The target, a putative RNase H-like HicB family nuclease from Desulfobotulus: MQYYYAVFEVGEEGFTEVYFPDIPGCVTFGKDWDEAFRMATDALAASLAGLDKKPTASPRENILSQTNGGDVVPVILDSRIMRSYEKSVRVNVSIPESLLREIDTFRGKHGKTRSGLLAEAISTYLEENAQA

The starting binder, a 79-residue helical minibinder: NKIEKFIKRKMKRFFELLRKLSVEELDKILKKVDIWYGKRIKKVKKNGNPERAELLKEQRKIVKFIIRKERKEKLKQQQ

Backbone model:
């Protein structure tokens, strides 16, 4: 599980600003803490997507020593979100007809494309079986 | 000015981090920020969320403004 520490600075009326000391320029905002956290998770993934070598994550102690009153929060690098920012590659697959009908029914209800649903399902399967 | 004052008060740490960087490093970060926010905006538009797309566009402008301002200040110091 990979994460980077972010600094959350809560201001007036809950407006919250976030930056990542280990990733210069990776900064985002939200109207409240919850939105800022979702924005931070997305911004982190977008900034690192497609990189072969990612920046070293500083330990909390190093971040704390340089922070003037913000909240130091670990933010997980979400592999599903990161993959959503990567270039897609076209591939050919064969899927049993009845399963394809189930896929099409499900994605229709949830507003997803075939490729989007398949990528999400495969990511989930791979994460659940990472130690296999 | 109101936006500038708000940003300086709320983004003091970010300004401090940028001040340590050279003009060349600031140019590199400016390009990265543009690319990163561009990807985020494109994804959100593709997902049909125009409110979030506008929010991200506003954030992109603010972050780029901060970086450009620091870059301009460094160029003045070189004169």
């Amino acid at each position: 599980m990979q994460y980077y520490y972010a600094v959350f600075e809560v201001g007036e009326e809950g407006f919250t600003e976030v930056y990542f000391p280990d990733i210069p320029g990776c900064v985002t905002f939200g109207k409240d803490w919850d939105e800022a956290f979702r924005m931070a998770t997305d911004a982190l993934a977008a900034s690192l997507a497609g990189l072969d070598k990612k920046p070293t994550a500083s330990p909390r102690e190093n971040i704390l020593s340089q922070t003037n009153g913000g909240d130091v929060v670990p933010v997980i690098l979400d592999s599903r979100i990161m993959r959503s920012y990567e270039k897609s590659v076209r591939v050919n697959v064969s899927i049993p007809e009845s399963l394809l009908r189930e896929i099409d029914t499900f994605r229709g209800k949830h507003g997803k494309t075939r490729s989007g649903l398949l990528a999400e399902a495969i990511s989930t399967y791979l994460e659940e079986n990472a130690q296999a | 000015n109101k936006i500038e004052k708000f940003i300086k008060r709320k983004m003091k740490r970010f300004f401090e981090l940028l001040r340590k960087l050279s003009v060349e490093e600031l140019d590199k970060i400016l390009k990265k920020v543009d690319i990163w926010y561009g990807k985020r905006i494109k994804k959100v538009k593709k997902n049909g969320n125009p409110e979030r797309a506008e929010l991200l566009k506003e954030q992109r402008k603010i972050v780029k403004f901060i970086i450009r301002k620091e870059r301009k200040e460094k160029l003045k110091q070189q004169q």

The site on the target ran from strands carrying F15, E17, Y19, V27, T28 and F29, across a loop at P24 to C26, to helices bearing M39, D42, A43, A46, S47, S84 and Y85. Every structure and every effect on binding described here came from computational prediction, with no laboratory test behind it. Each mutant was built on, and compared with, the best design so far, called the working design.

As a result of R40L and Q59M, predicted affinity fell sharply. The binder's R40, in helix 3, had formed a salt bridge with target D42 and a hydrogen bond to the M39 backbone, while its Q59, in helix 4, had hydrogen-bonded to target T28 and the F29 backbone. Nonpolar replacements cannot supply those bonds, a plausible reason why the mutant found no reliable placement.

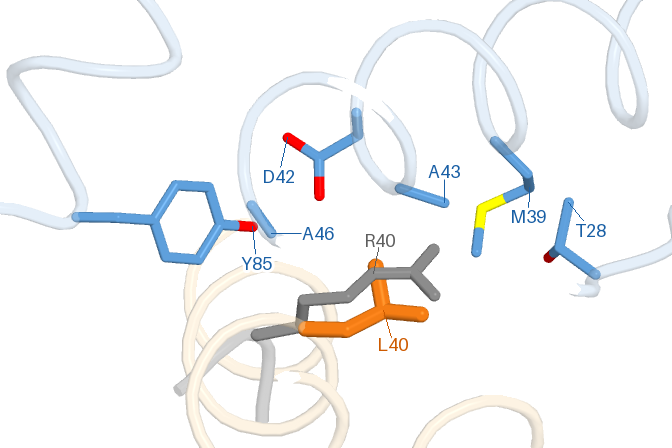
R40L near target M39, D42 and Y85, with the old side chain gray, the new one orange and target residues blue. Dashes in these pictures mark polar contacts in a single prediction; the text goes by what most predictions agree on, which may be fewer bonds.

Between the working design and the K10G, I62M mutant, the better predicted binder was the working design. K10, in helix 1, had only grazed target E12 and E17, and I62, in helix 4, had rested on target F29. The mutant's position was uncertain. Glycine may have loosened the helix, or methionine fitted the ring less well.

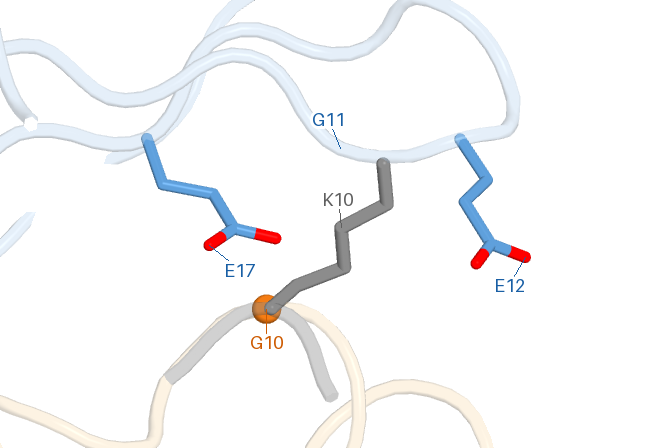
K10G near target E12 and E17.

Under I29Q and Q59L, modelled binding was about the same, and neither was kept. In helix 3, Q29 traded packing on target P24 and G25 for a hydrogen bond to the P24 backbone. L59 gave up glutamine's hydrogen bonds and lay against target V27 and F29. The binder shifted, gaining helix 1 contacts and losing some from helix 2, which may have evened out.

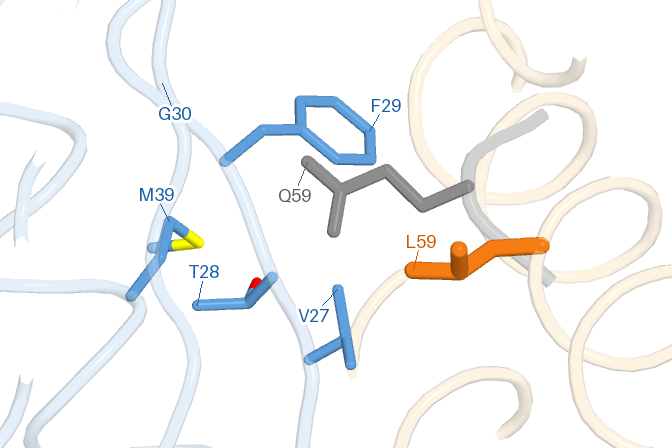
Q59L near target V27, T28 and F29.

Due to I7V and R52L, the predicted interaction was reinforced, and this mutant became the working design. Position 7, in helix 1, had no lasting target contact either way. Position 52, in helix 4, still leaned on target M39, and leucine may suit that nonpolar neighbour better than charged arginine. Elsewhere, binder F14 reached target Y19, and binder R40 gained a hydrogen bond to target T28.

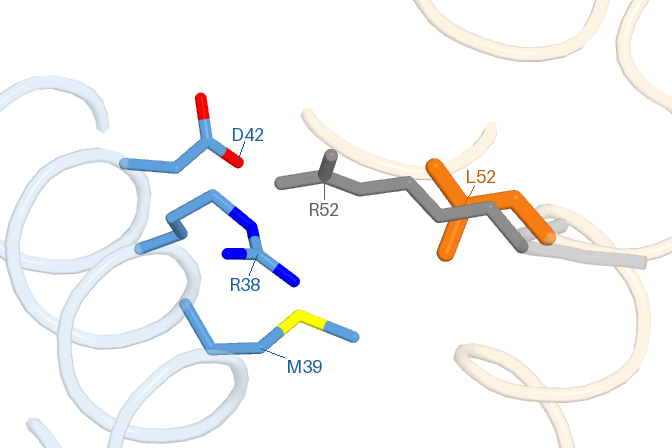
R52L near target M39 and D42.

Per the model, K20Q with R40K probably impaired recognition of the target severely, and no dependable complex emerged. K20, in helix 2, had merely brushed target Q66, making position 40 the likelier cause. Lysine keeps the charge but lacks the broad guanidinium group with which arginine had engaged target T28, M39 and D42 together.

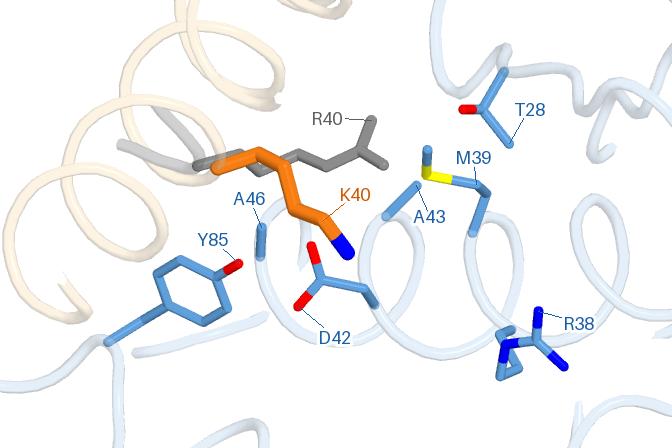
R40K, laid onto the earlier design's pose, near target T28, M39 and D42.

With R9G and R40H, computed affinity dropped steeply. The binder could not be placed with confidence. Glycine removed the helix 1 side chain that had paired with target E12, and histidine, shorter and mostly uncharged, was unlikely to reproduce the salt bridge to target D42.

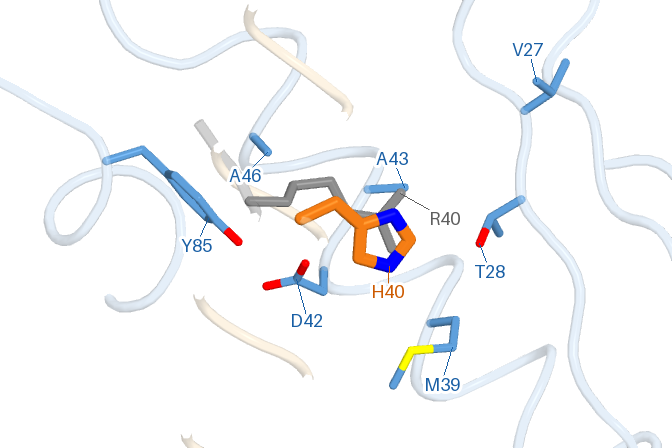
R40H near target T28, M39 and D42.

Of the working design and the R13K, Y37L mutant, the former was predicted to bind far better. R13, in helix 2, had made a salt bridge with target E9, and Y37, in helix 3, a hydrogen bond to the target's V27 backbone. Lysine preserved the charge whereas leucine had no hydroxyl, so suspicion fell on Y37L, though the mutant gave no trustworthy structure to check.

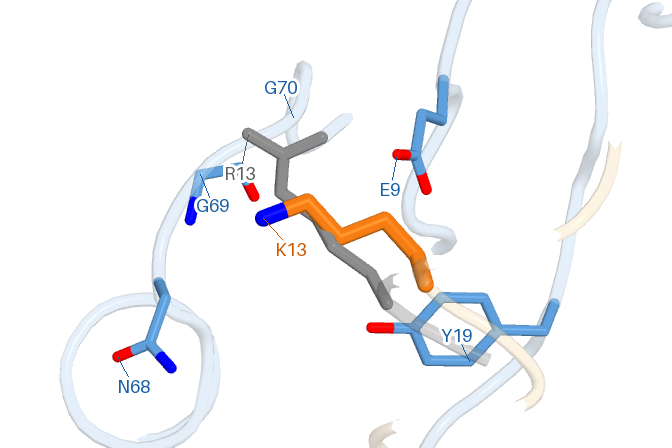
R13K, laid onto the earlier design's pose, near target E9, Y19 and G69.

Under R9Y and K10R, predicted binding was much worse, with no settled arrangement on the target. Both positions faced the target's acidic patch around E12, where R9 had formed a salt bridge and K10 only glancing contacts. Losing the charge at position 9 was a possible explanation.

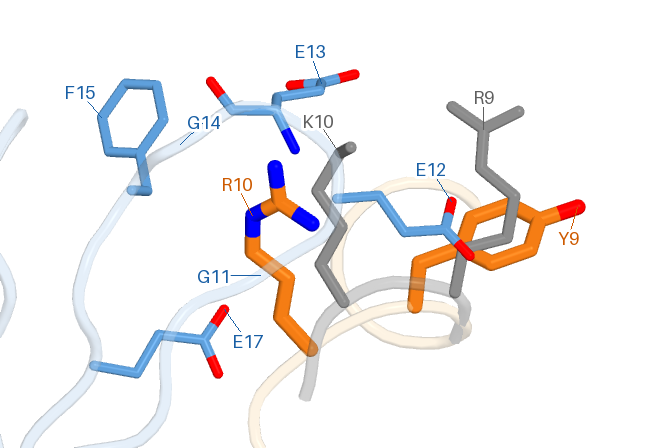
R9Y and K10R near target E12, E13 and E17.

Owing to R40W and Q59K, the modelled interaction was badly undermined. Tryptophan offered bulk but no charge for target D42, and lysine cannot both donate and accept hydrogen bonds as glutamine can beside target T28 and F29. Either could explain why the binder found no clear seat.

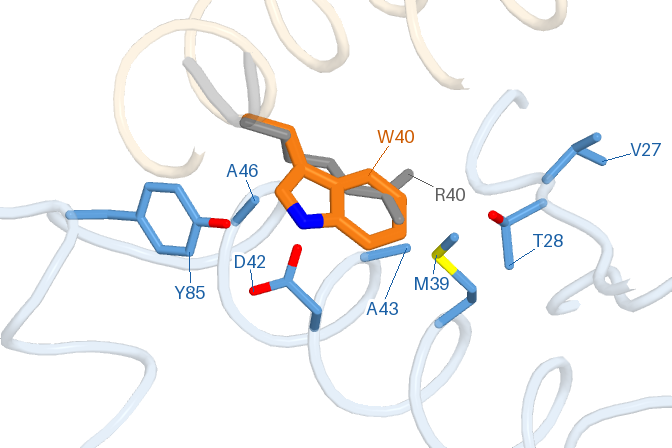
R40W, laid onto the earlier design's pose, near target D42, A43 and Y85.

The model suggested that L17V with L55F greatly impaired recognition, leaving the complex poorly defined. Binder L17, in helix 2, had lain on target Y19, and L55, in helix 4, on target M39. Valine may have been too short or phenylalanine too bulky, although both were hydrophobic.

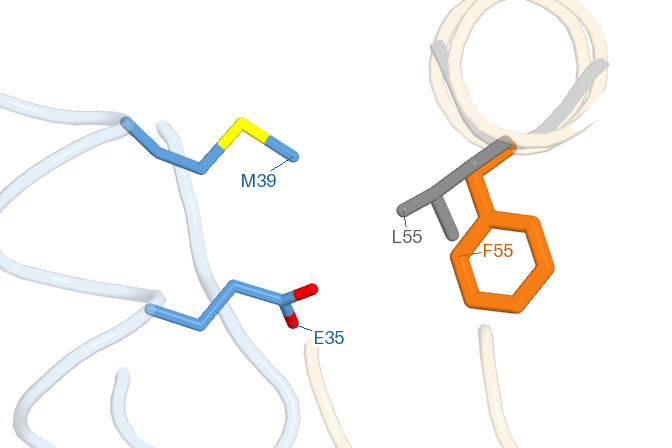
L55F, laid onto the earlier design's pose, near target E35 and M39.

As a result of R13L and I35R, predicted affinity increased, and both were carried forward. L13 gave up the salt bridge with target E9 but packed against E9, E17 and Y19, with its backbone hydrogen-bonded to E17. A compact nonpolar side chain may have let helix 2 settle against these strands. Position 35, in helix 3, made no steady target contact, though an indirect contribution was possible.

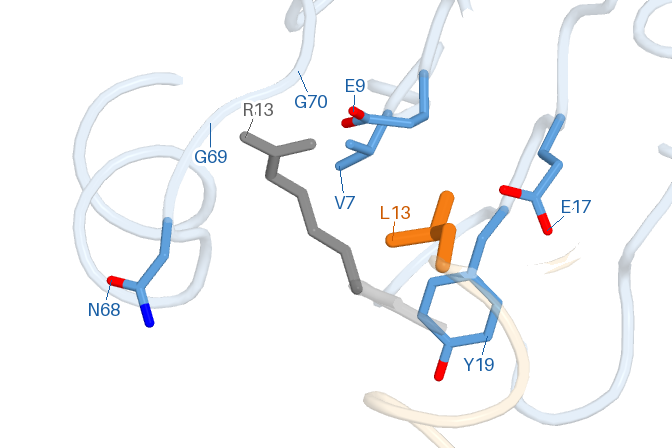
R13L near target E9, E17 and Y19.

Set against the L52I, I62V mutant, the working design was by far the better predicted binder. Position 52 by now only skimmed target M39, with either side chain. The shorter V62 lost its hold on target F29, perhaps the costlier difference, though this hardly explained so large a drop.

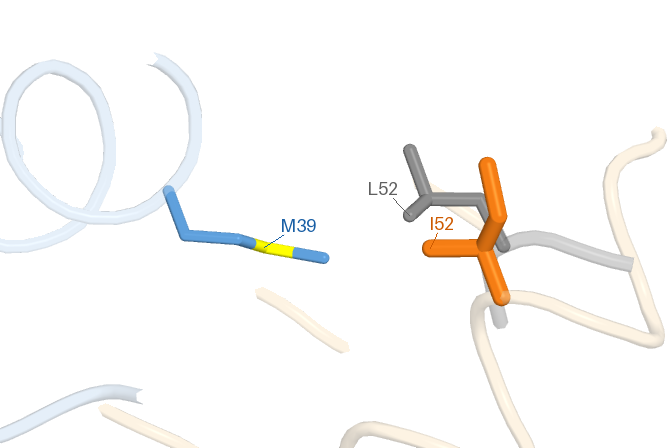
L52I near target M39.

Under L13Q and I29L, computed binding was far worse. L29 kept the contacts with target P24 and G25. Q13 hydrogen-bonded to target E9 and the N68 backbone but left E17, and binder F6, K10 and M11 all came off target F15. The new bonds may have drawn this end of the binder out of place.

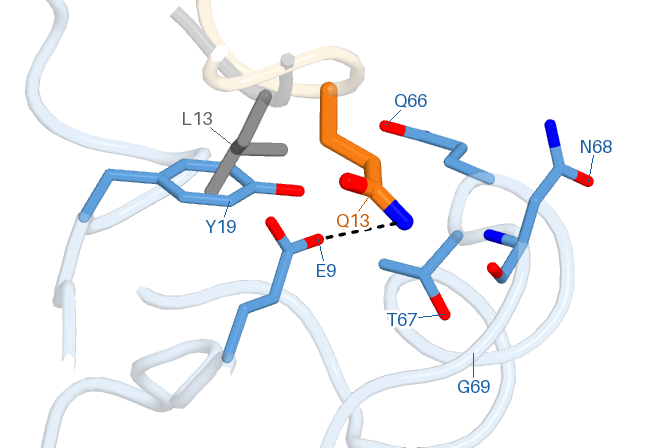
L13Q, with the old binder laid onto the new pose, near target E9, Y19, T67 and N68.

Due to W36M and L52H, the predicted interaction was strengthened, making this the new working design. In helix 3, W36 had covered target I23, G25, C26 and S47, whereas M36 lay on A43 and S47. H52 packed on target M39. Binder K39 gained hydrogen bonds to the backbone of target A46 and A49, and binder F14 reached target F29. Flexible methionine may have allowed a closer fit, but its share could not be separated from histidine's.

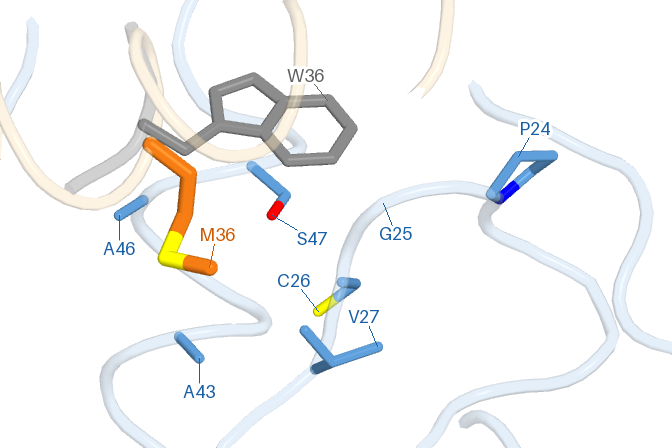
W36M near target G25, C26, A43 and S47.

Per the model, I3V and K32F probably left recognition intact, and the working design stood. Position 3, in helix 1, stayed clear of the target. F32, in helix 3, went beyond lysine's faint contacts to cover the target patch that W36 had vacated. Binder F14 lost target E17 and F29, however, perhaps cancelling any gain.

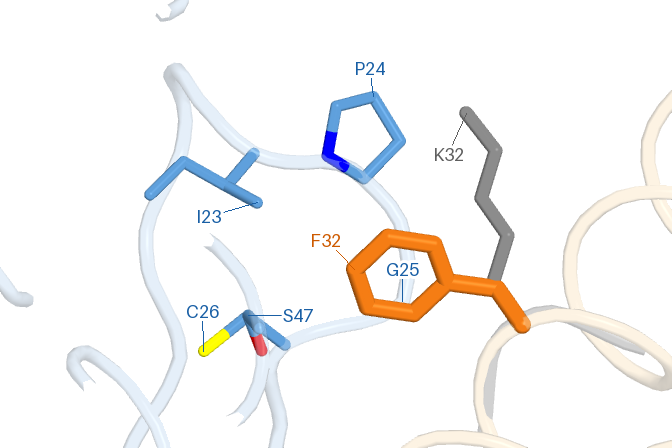
K32F near target I23, G25, C26 and S47.

With F6I and L13K, predicted affinity roughly held, and neither was adopted. I6, in helix 1, lost phenylalanine's contact with target F15. K13 no longer lay on target Y19 but kept its packing on E9 and its backbone bond to E17. That bond may have mattered more than having a nonpolar side chain.

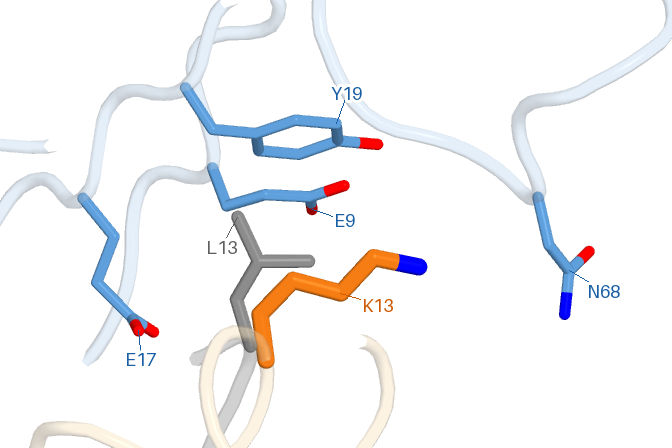
L13K near target E9, E17 and Y19.

Of the working design and the K2T, M36A mutant, the working design was expected to bind much better. Position 2, in helix 1, had no steady target contact, while A36 scarcely reached target A46 and S47. Binder Y37 also lost its bond to the target's V27 backbone, and binder F14 slipped off target E17 and F29. Alanine probably left too much space unfilled.

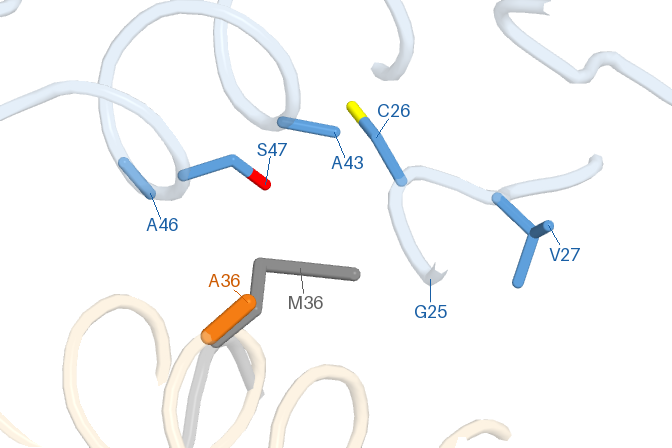
M36A near target A43, A46 and S47.

Under Y37K and L55V, modelled binding was far worse. Y37 had hydrogen-bonded to target T28 and the V27 backbone, whereas K37 made no lasting contact. The binder sat differently, with V55 on target F29 instead of M39. Either the lost tyrosine or the shorter side chain could have unseated it.

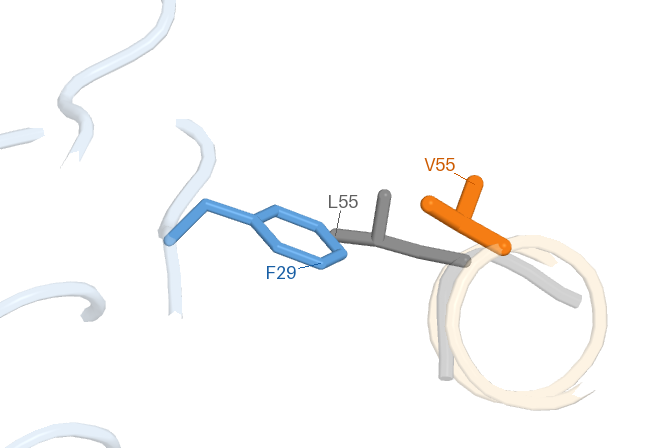
L55V, with the old binder laid onto the new pose, near target F29.

The best design overall carried I7V, R13L, I35R, W36M and R52H, and was predicted to bind far better than the starting binder: NKIEKFVKRKMKLFFELLRKLSVEELDKILKKVDRMYGKRIKKVKKNGNPEHAELLKEQRKIVKFIIRKERKEKLKQQQ

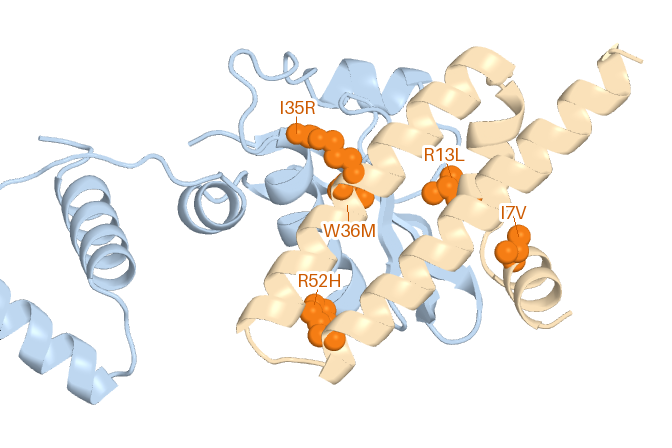
The final complex, with the target pale blue, the binder pale orange and side chains that differ from the start as orange spheres.

Because changes came in pairs, the lessons for single positions remained inferences. In helix 3, the predictions favored arginine at binder position 40, facing target D42, and tyrosine at 37, bonding to target V27 and T28. Every mutant replacing either fared far worse. Position 36 did best with medium-sized methionine against target A43 and S47, while binder K39 and K43 held the target's helices nearby.

On the target's strands, the predictions favored binder R9 beside the acidic E12 and E13, leucine or lysine at 13 with a backbone bond to E17, aromatic F14 across V27 and F29, and L17 on Y19. In helix 4, they favored histidine at 52 and leucine at 55 around target M39, with Q59 and I62 at target F29, although leucine at 59 was tolerated.

The changes to avoid, by these predictions, were removing the charge at binder position 9, substituting 37 or 40 (even with lysine), placing glutamine at 13 or alanine at 36, and shortening 17, 55 or 62 to valine.